# Changing a 73-residue minibinder against a MoaD/ThiS family protein, one step at a time

The target is a MoaD/ThiS family protein from a Chloroflexota bacterium.

Target sequence: MSISLHLYGTIAQHAGGKHIATLTIPLEGTTTVRELLARFSIPPEETGLVFINAVLHDLPGLHLSLDDPVHDGDHVGIFAADYVWPYQYRGGAPMSSKLAAYTQTHDYLRHRPREAQ

Starting binder: SPESEKLLRNAKMEIAIAVEASYKERTAEEVREEMRKFVKENEHKLSKEELKELLEFFEEILEMLREREAAAQ

The two are predicted to dock like this:
């Protein structure tokens, strides 16, 4: 059992990369994003965007993905926290159910002035 | 310049994110074509050193994609 893990930005240095670290990670039982970060001593606060199998699971400052599981054959991409990507929201990248519910909640977009927009 | 530094950062960020967001949907050749178009349209906005850095980053991405494609074959 293994996954493909890509680290982008300054966090790649925890795994010996300059700007990108590309790794094949053996899995033993259940593994989460938090546990992947712990293997490389990466503090969660240094991470931002997280992709699993081309699905966006996290954004800078949220850290909603930490308890998300990873499975055999998964492709995981983790970006340093300063990778902010406003164009992804406009491009319609698929989001995990948890992230979609968080970022697409209508509560802060349901004020009367926003409806007129 | 601050403007060219922002262009360089944004270019690297967007290509890396696009690769992760569509890693099974795009080949290394398709990504190379996007990189080539970006360079053609924007090289005049970058210093010589910034352009060199961008091209080096693009080559890192392309090498990663080629290795992934070879492993999948």
């Amino acid at each position: 059992m293994s996954i493909s893990l890509h680290l982008y930005g300054t966090i790649a240095q925890h795994a010996g990369g300059k700007h990108i670290a590309t790794l094949t990670i053996p899995l033993e039982g259940t593994t989460t994003v938090r546990e992947l970060l712990a293997r490389f001593s990466i503090p969660p606060e240094e991470t931002g965007l997280v992709f699993i199998n081309a699905v966006l699971h996290d954004l800078p400052g949220l850290h909603l993905s930490l308890d998300d599981p990873v499975h055999d054959g998964d492709h995981v991409g983790i970006f340093a926290a300063d990778y902010v990507w406003p164009y992804q929201y406009r491009g319609g990248a698929p989001m995990s159910s948890k992230l979609a519910a968080y970022t697409q909640t209508h509560d802060y977009l349901r004020h009367r002035p926003r409806e007129a927009q | 310049s601050p403007e060219s530094e922002k262009l360089l950062r944004n270019a690297k960020m967007e290509i890396a994110i696009a690769v992760e967001a569509s890693y099974k949907e795009r080949t290394a050749e398709e990504v190379r074509e996007e990189m080539r178009k970006f360079v053609k349209e924007n090289e005049h906005k970058l210093s010589k050193e910034e352009l060199k850095e961008l091209l080096e980053f693009f080559e890192e991405i392309l090498e990663m994609l080629r290795e992934r494609e070879a492993a999948a074959q």

All structures and outcomes here are computed, not measured: each change was judged by how a structure prediction model scored the interface before and after it.

## 1. p.Ile17Glu + p.Glu20Tyr

Both changes sat in the binder's helix 1, and together they were disfavored by the calculation, ranking far worse than the starting design. That design stayed the baseline. Its Ile17 lay against target Leu49, Phe51, Phe79 and Trp85. Its Glu20 hydrogen-bonded to target Tyr8 and His75 and also touched Phe51, Gly77 and Phe79. With the changes, the model could not place the binder reliably, so no new contacts can be read. A likely reason is that Glu17 put a charge among greasy target residues, though the pair was never separated.

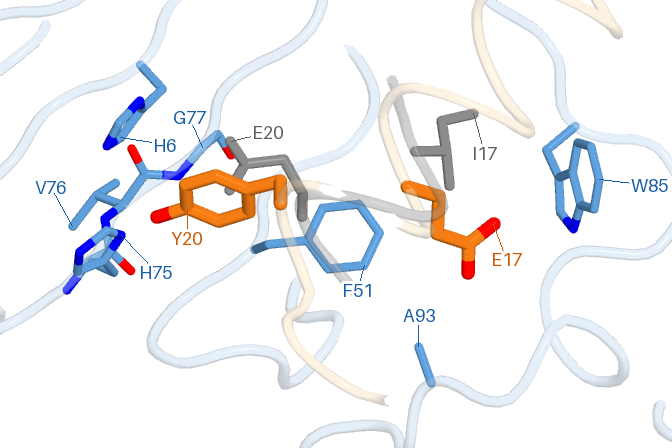
Close-up of p.Ile17Glu + p.Glu20Tyr near target Phe51, His75, Gly77 and Trp85, with the old side chains in gray, the new ones in orange and the target's residues in blue. Each close-up shows one of several predicted models, with close polar atoms joined by dashes; the text follows the consensus of the predictions, so the two can differ.

## 2. p.Glu14Asp + p.Ile17Leu

This pair, again in helix 1, is predicted to be neutral: it ranked about the same as the baseline, which was kept. Glu14 had rested on target Tyr87, whereas Asp14 hydrogen-bonded to target Tyr83. Leu17 kept target Phe51 and picked up Tyr83 and Tyr89, but lost Leu49, Phe79 and Trp85. Both changes preserved the character of the side chain, one acidic and one nonpolar, which may be why gains and losses roughly cancelled.

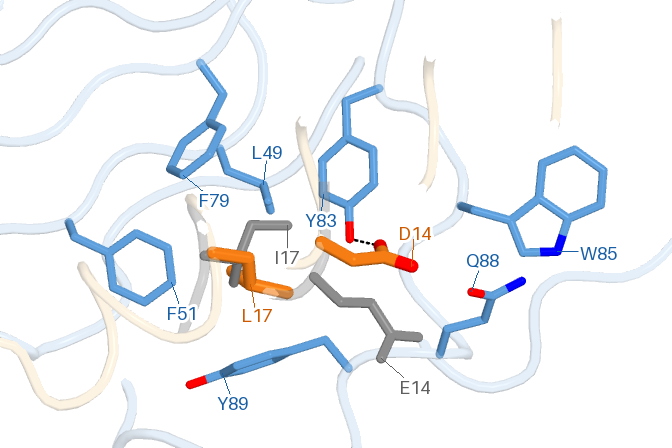
Close-up of p.Glu14Asp + p.Ile17Leu, with target Phe51, Tyr83, Trp85 and Tyr89 among the residues drawn.

## 3. p.Glu20Ser + p.Ala21Phe

The calculation ranked this helix 1 pair far worse, so the baseline did not move. Before the change, Glu20 made its hydrogen bonds to target Tyr8 and His75, and the small Ala21 sat against target Phe51 and Trp85. Afterwards the model gave no dependable placement. Serine is too short and uncharged to stand in for glutamate, and phenylalanine is far bulkier than alanine. Either could plausibly be at fault, and this step cannot say which.

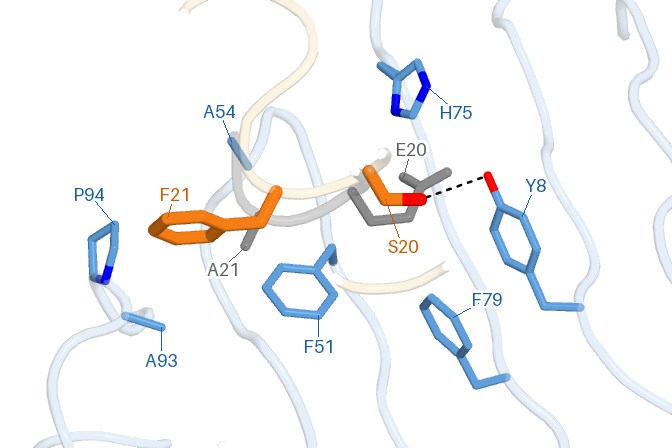
Close-up of p.Glu20Ser + p.Ala21Phe beside target Tyr8, Phe51, His75 and Phe79.

## 4. p.Ala18Lys + p.Glu20Gln

Here the new residue at 20 was close in size to the old one, and its neighbor Ala18 became a lysine. The pair is expected to hurt, ranking worse than the baseline, which again stood. Ala18 had no lasting contact with the target, while Glu20 held target Tyr8 and His75. The changed complex was not modelled with confidence. Glutamine can still hydrogen-bond but has no negative charge, so the charge at 20 may matter; the added lysine may also have contributed.

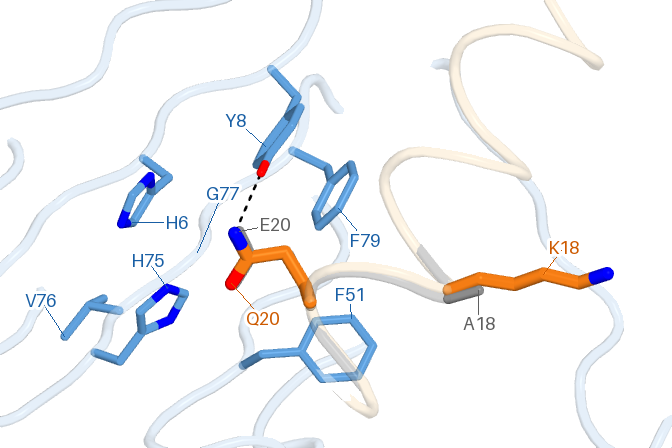
Close-up of p.Ala18Lys + p.Glu20Gln, showing target His6, Tyr8, Phe51 and His75 among others.

## 5. p.Glu14Leu + p.Phe57Lys

One change was in helix 1 and the other in helix 3. Together they are predicted to be deleterious, and the baseline was retained. Glu14 had touched target Tyr87, and Phe57 had covered target Ile20. No trustworthy pose came back for the variant. Swapping an aromatic side chain for a charged one next to an isoleucine is a plausible cause, but Leu14 was not tested apart from it.

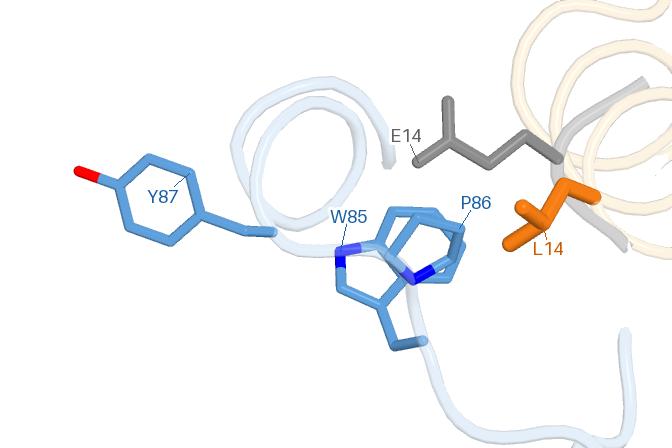
Close-up of p.Glu14Leu near target Trp85, Pro86 and Tyr87.

## 6. p.Glu14Asn + p.Lys24Pro

Position 14 changed again, this time alongside Lys24 in the loop after helix 1. The pair is strongly favored by the calculation: it ranked far better and became the new baseline. Asn14 lay against target Tyr89 instead of Tyr87, and residue 24 touched nothing on the target before or after. Elsewhere, binder Glu60 gained contact with target His19, including a hydrogen bond to its backbone, and Met64 reached Tyr8. Ala16 lost Phe79, and Tyr23 lost Asn53 and Ala54. Proline is rigid and may have steadied the loop, but the contacts do not settle how the two changes share the gain.

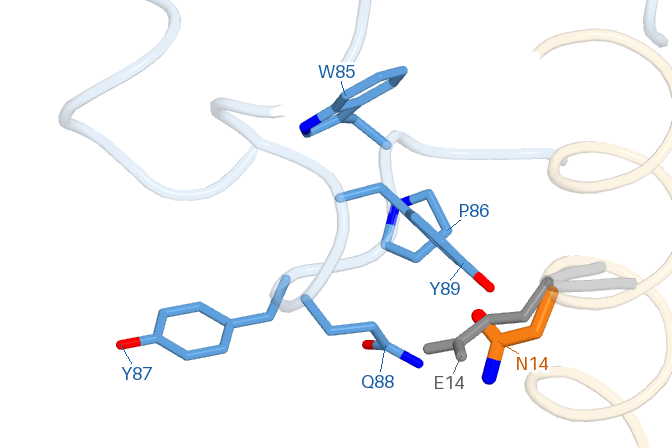
Close-up of p.Glu14Asn with target Tyr87, Gln88 and Tyr89 among the residues drawn.

## 7. p.Glu60Thr + p.Ile61Met

These helix 3 neighbors ranked worse when changed, leaving the step 6 design as the baseline. In it, the Glu60 side chain hydrogen-bonded to the backbone of target His19 and Ile20 and to the His19 side chain. Thr60 kept only a contact with Ile20. Met61 held on to Ile20 and added target Tyr8, while Met64 lost Tyr8. The shorter, uncharged threonine probably could not replace glutamate's hydrogen bonds.

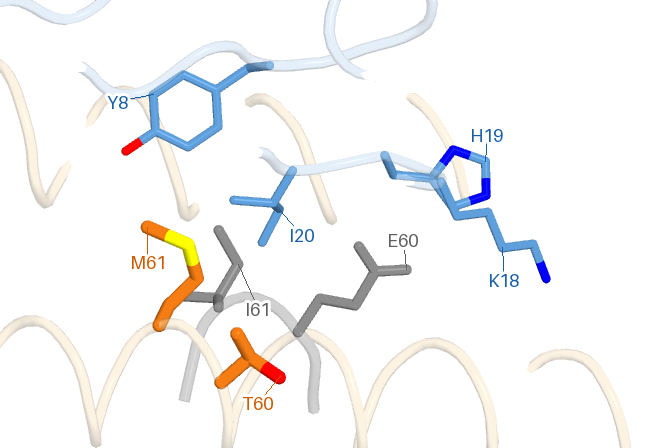
Close-up of p.Glu60Thr + p.Ile61Met around target Tyr8, Lys18, His19 and Ile20.

## 8. p.Lys6Phe + p.Ala21Leu + p.Tyr23Arg + p.Glu60Gln

This set of four spanned helix 1, the loop and helix 3. It is expected to hurt, and the baseline held. Residue 6 had no lasting target contact either way. Leu21 kept target Phe51 and added Tyr89 and Ala93. Arg23 gave up target His75 for Ala54, and Gln60 kept a hydrogen bond to the backbone of Ile20 but lost His19. More contacts at 21 therefore did not rescue the set. The weaker hold on His19 may be part of the cost, though four changes at once hide the cause.

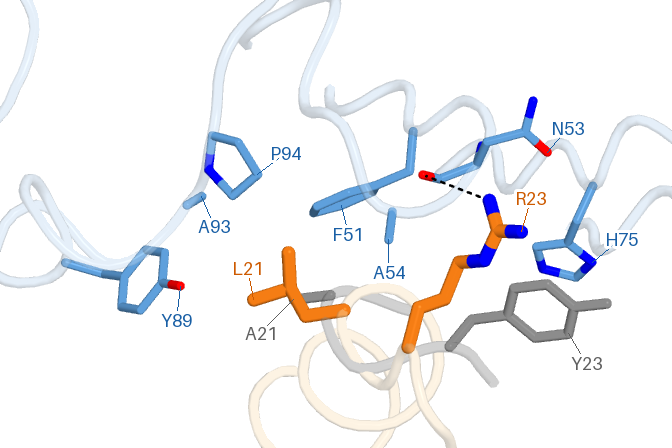
Close-up of p.Ala21Leu + p.Tyr23Arg, with target Phe51, Ala54, His75 and Tyr89 among the residues drawn.

## 9. p.Asn14His + p.Glu60Met + p.Ile61Val + p.Met64Gln

One helix 1 change joined three in helix 3, and the combination is disfavored by the calculation, ranking worse than the unchanged baseline. His14 stayed on target Tyr89. Met60 lost every hydrogen bond Glu60 had made and, like Val61, only grazed target Ile20. Gln64 left Tyr8 but hydrogen-bonded to target His6 and Thr22. Those new polar contacts evidently did not make up the difference, perhaps because methionine's side chain offers no comparable replacement for glutamate's hydrogen bonds.

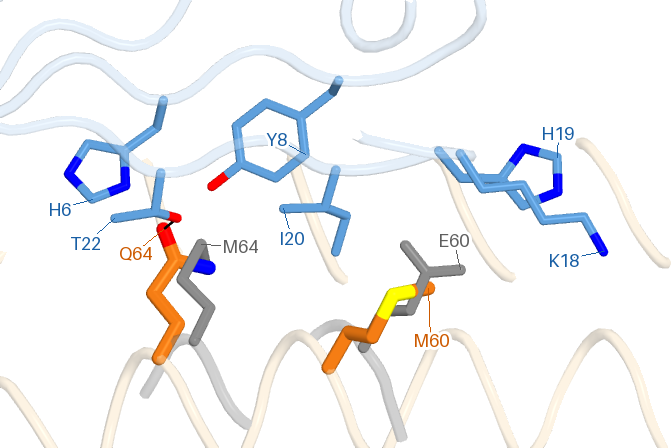
Close-up of p.Glu60Met + p.Met64Gln near target His6, His19, Ile20 and Thr22.

## 10. p.Ile17Thr + p.Glu20Ser

Two helix 1 positions seen earlier were changed together, and the result ranked far worse. The baseline was unaffected. In it, Ile17 lay against target Leu49, Phe51, Phe79 and Pro86, while Glu20 bonded to Tyr8 and His75. The variant had no reliable modelled pose. Both replacements are small and carry a hydroxyl group, so the loss of nonpolar bulk at 17 and of charge at 20 may both have counted.

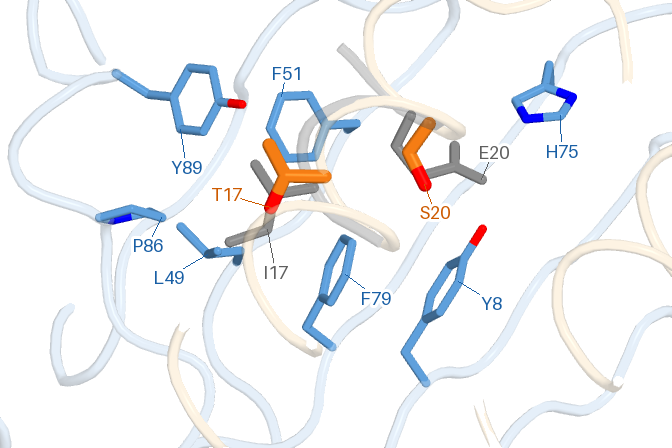
Close-up of p.Ile17Thr + p.Glu20Ser, laid onto the earlier design's pose, with target Tyr8, Leu49, Phe51 and His75 among the residues drawn.

## 11. p.Lys12Trp + p.Tyr23Leu + p.Met64His + p.Arg68Ser

The four changes, spread over helix 1, the loop and helix 3, are predicted to be highly deleterious, so the baseline remained. Lys12 had made only slight contact with target Tyr83. Tyr23 lay on target His75, Met64 on Tyr8, and Arg68 on His6 and His75, with a hydrogen bond to the latter. The model lost confidence in the complex. Serine is much shorter than arginine, so losing that bond is one candidate cause among several.

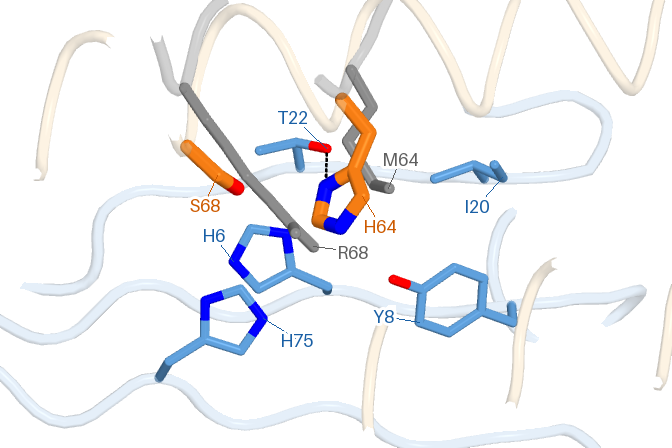
Close-up of p.Met64His + p.Arg68Ser beside target His6, Tyr8 and His75.

## 12. p.Arg9Gln + p.Met13Ala

This helix 1 pair ranked better than the baseline and replaced it. Residue 9 showed no lasting target contact in either version of this comparison. Met13 had touched target Tyr83 and Val84, and Ala13 kept only Tyr83. The contacts therefore do not explain the gain: the favored design had slightly fewer of them at this spot.

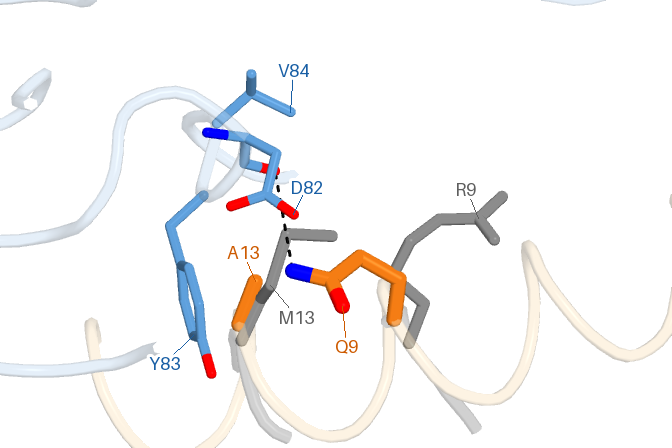
Close-up of p.Arg9Gln + p.Met13Ala near target Asp82, Tyr83 and Val84.

## 13. p.Lys6Met + p.Ile17Val + p.Tyr23Pro + p.Ile61Leu

Taken together, these changes are expected to hurt, and the step 12 design stayed the baseline. Met6 touched nothing on the target. Val17 kept target Phe51, Phe79 and Trp85 but lost Leu49. Pro23 lost Tyr23's contact with target His75, while Leu61 stayed on Ile20. The smaller valine and the missing aromatic ring are reasonable suspects, without proof of either.

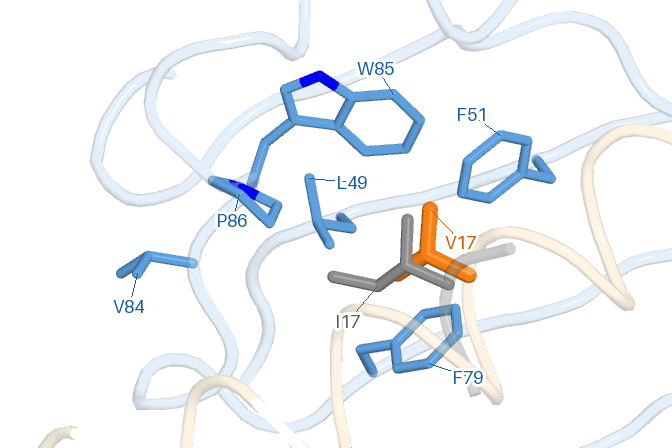
Close-up of p.Ile17Val, with target Leu49, Phe51, Phe79 and Trp85 among the residues drawn.

## 14. p.Tyr23Asn + p.Glu69Asp

With one change in the loop and one in helix 3, this variant ranked far worse, and the baseline was kept. Residue 69 had no lasting target contact before or after. Tyr23 had lain on target His75, whereas Asn23 only brushed His6, Ala54 and His75. Glu20 gained a hydrogen bond to target His6, which did not offset the damage. The likeliest reading is that asparagine lacks the aromatic surface tyrosine offered to His75.

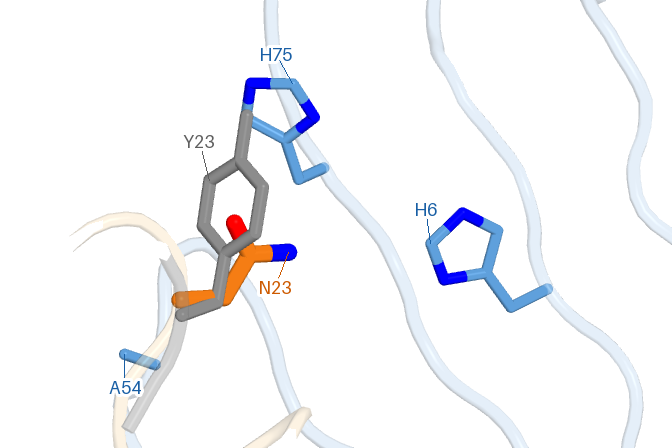
Close-up of p.Tyr23Asn near target His6, Ala54 and His75.

## 15. p.Lys6Met + p.Lys40Arg + p.Glu53Asp + p.Ile61Leu

Two changes from step 13 returned here with two new ones, in helices 2 and 3. The set is predicted to be beneficial, ranking better and becoming the baseline. Residues 6 and 40 had no lasting target contact. Asp53 hydrogen-bonded to target His19, which Glu53 had scarcely met, and Leu61 stayed on Ile20. Lys12 also gained Tyr83, and Met64 gained Thr22. The new polar contact with His19 may have helped, but nothing isolates it.

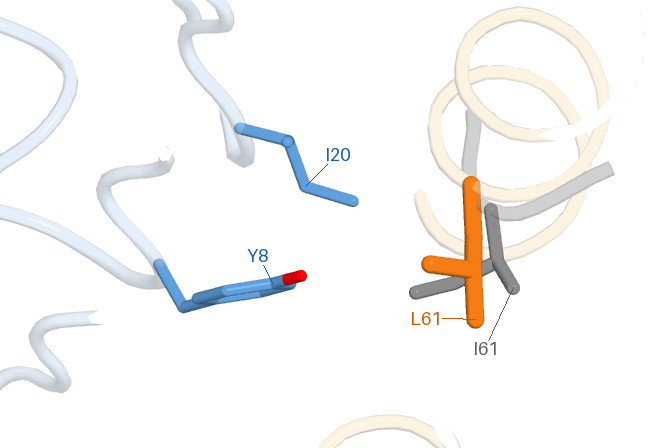
Close-up of p.Ile61Leu beside target Tyr8 and Ile20.

## 16. p.Gln9Glu + p.Glu60Val

One change in helix 1 and one in helix 3 ranked far worse together, so the step 15 design stayed the baseline. In that design, the Gln9 side chain hydrogen-bonded to the backbone of target Asp82, a contact Glu9 lost. Glu60 had bonded to the backbone of His19 and Ile20, while Val60 merely touched Ile20. Valine's side chain cannot hydrogen-bond, which probably accounts for part of the drop.

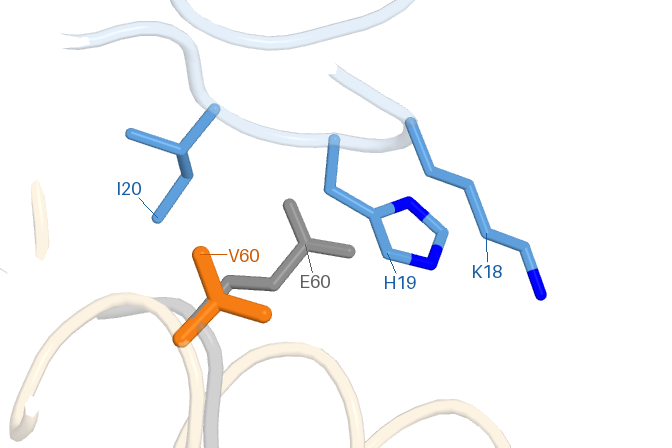
Close-up of p.Glu60Val around target Lys18, His19 and Ile20.

## The final design and what this target wants

The step 15 design finished as the overall best, ranking far better than the start, with a confidently predicted interface.

Final binder: SPESEMLLQNAKANIAIAVEASYPERTAEEVREEMRKFVRENEHKLSKEELKDLLEFFEELLEMLREREAAAQ

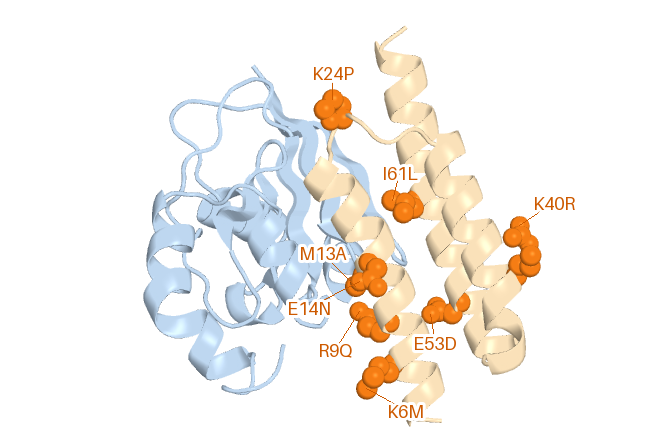
The whole final complex, with the target in pale blue, the binder in pale orange and the side chains that differ from the start as orange spheres.

The predictions favor a nonpolar side chain at binder 17, facing target Leu49, Phe51, Phe79 and Trp85. Leucine was neutral there alongside another change, while sets with valine, threonine or glutamate ranked lower. They favor glutamate at 20, bonded to target Tyr8 and His75; every set replacing it did worse. Glutamate also looks best at 60, since sets with threonine, glutamine, methionine or valine all lost hydrogen bonds and rank.

At 23, tyrosine against target His75 is favored, with asparagine the clearest warning. Alanine at 21 suits its place beside Phe51 and Trp85, as sets with larger residues fell behind. Nonpolar residues at 57 and 61 suit target Ile20, although leucine at 61 appeared in both a losing and a winning set. Asparagine at 14, alanine at 13 and aspartate at 53 came with gains, but always in company, so their own shares are unknown.

What to avoid, on these predictions, is charge at 17, loss of charge at 20 or 60, and loss of the aromatic ring at 23. New contacts alone are a poor guide: some sets gained them and still ranked worse.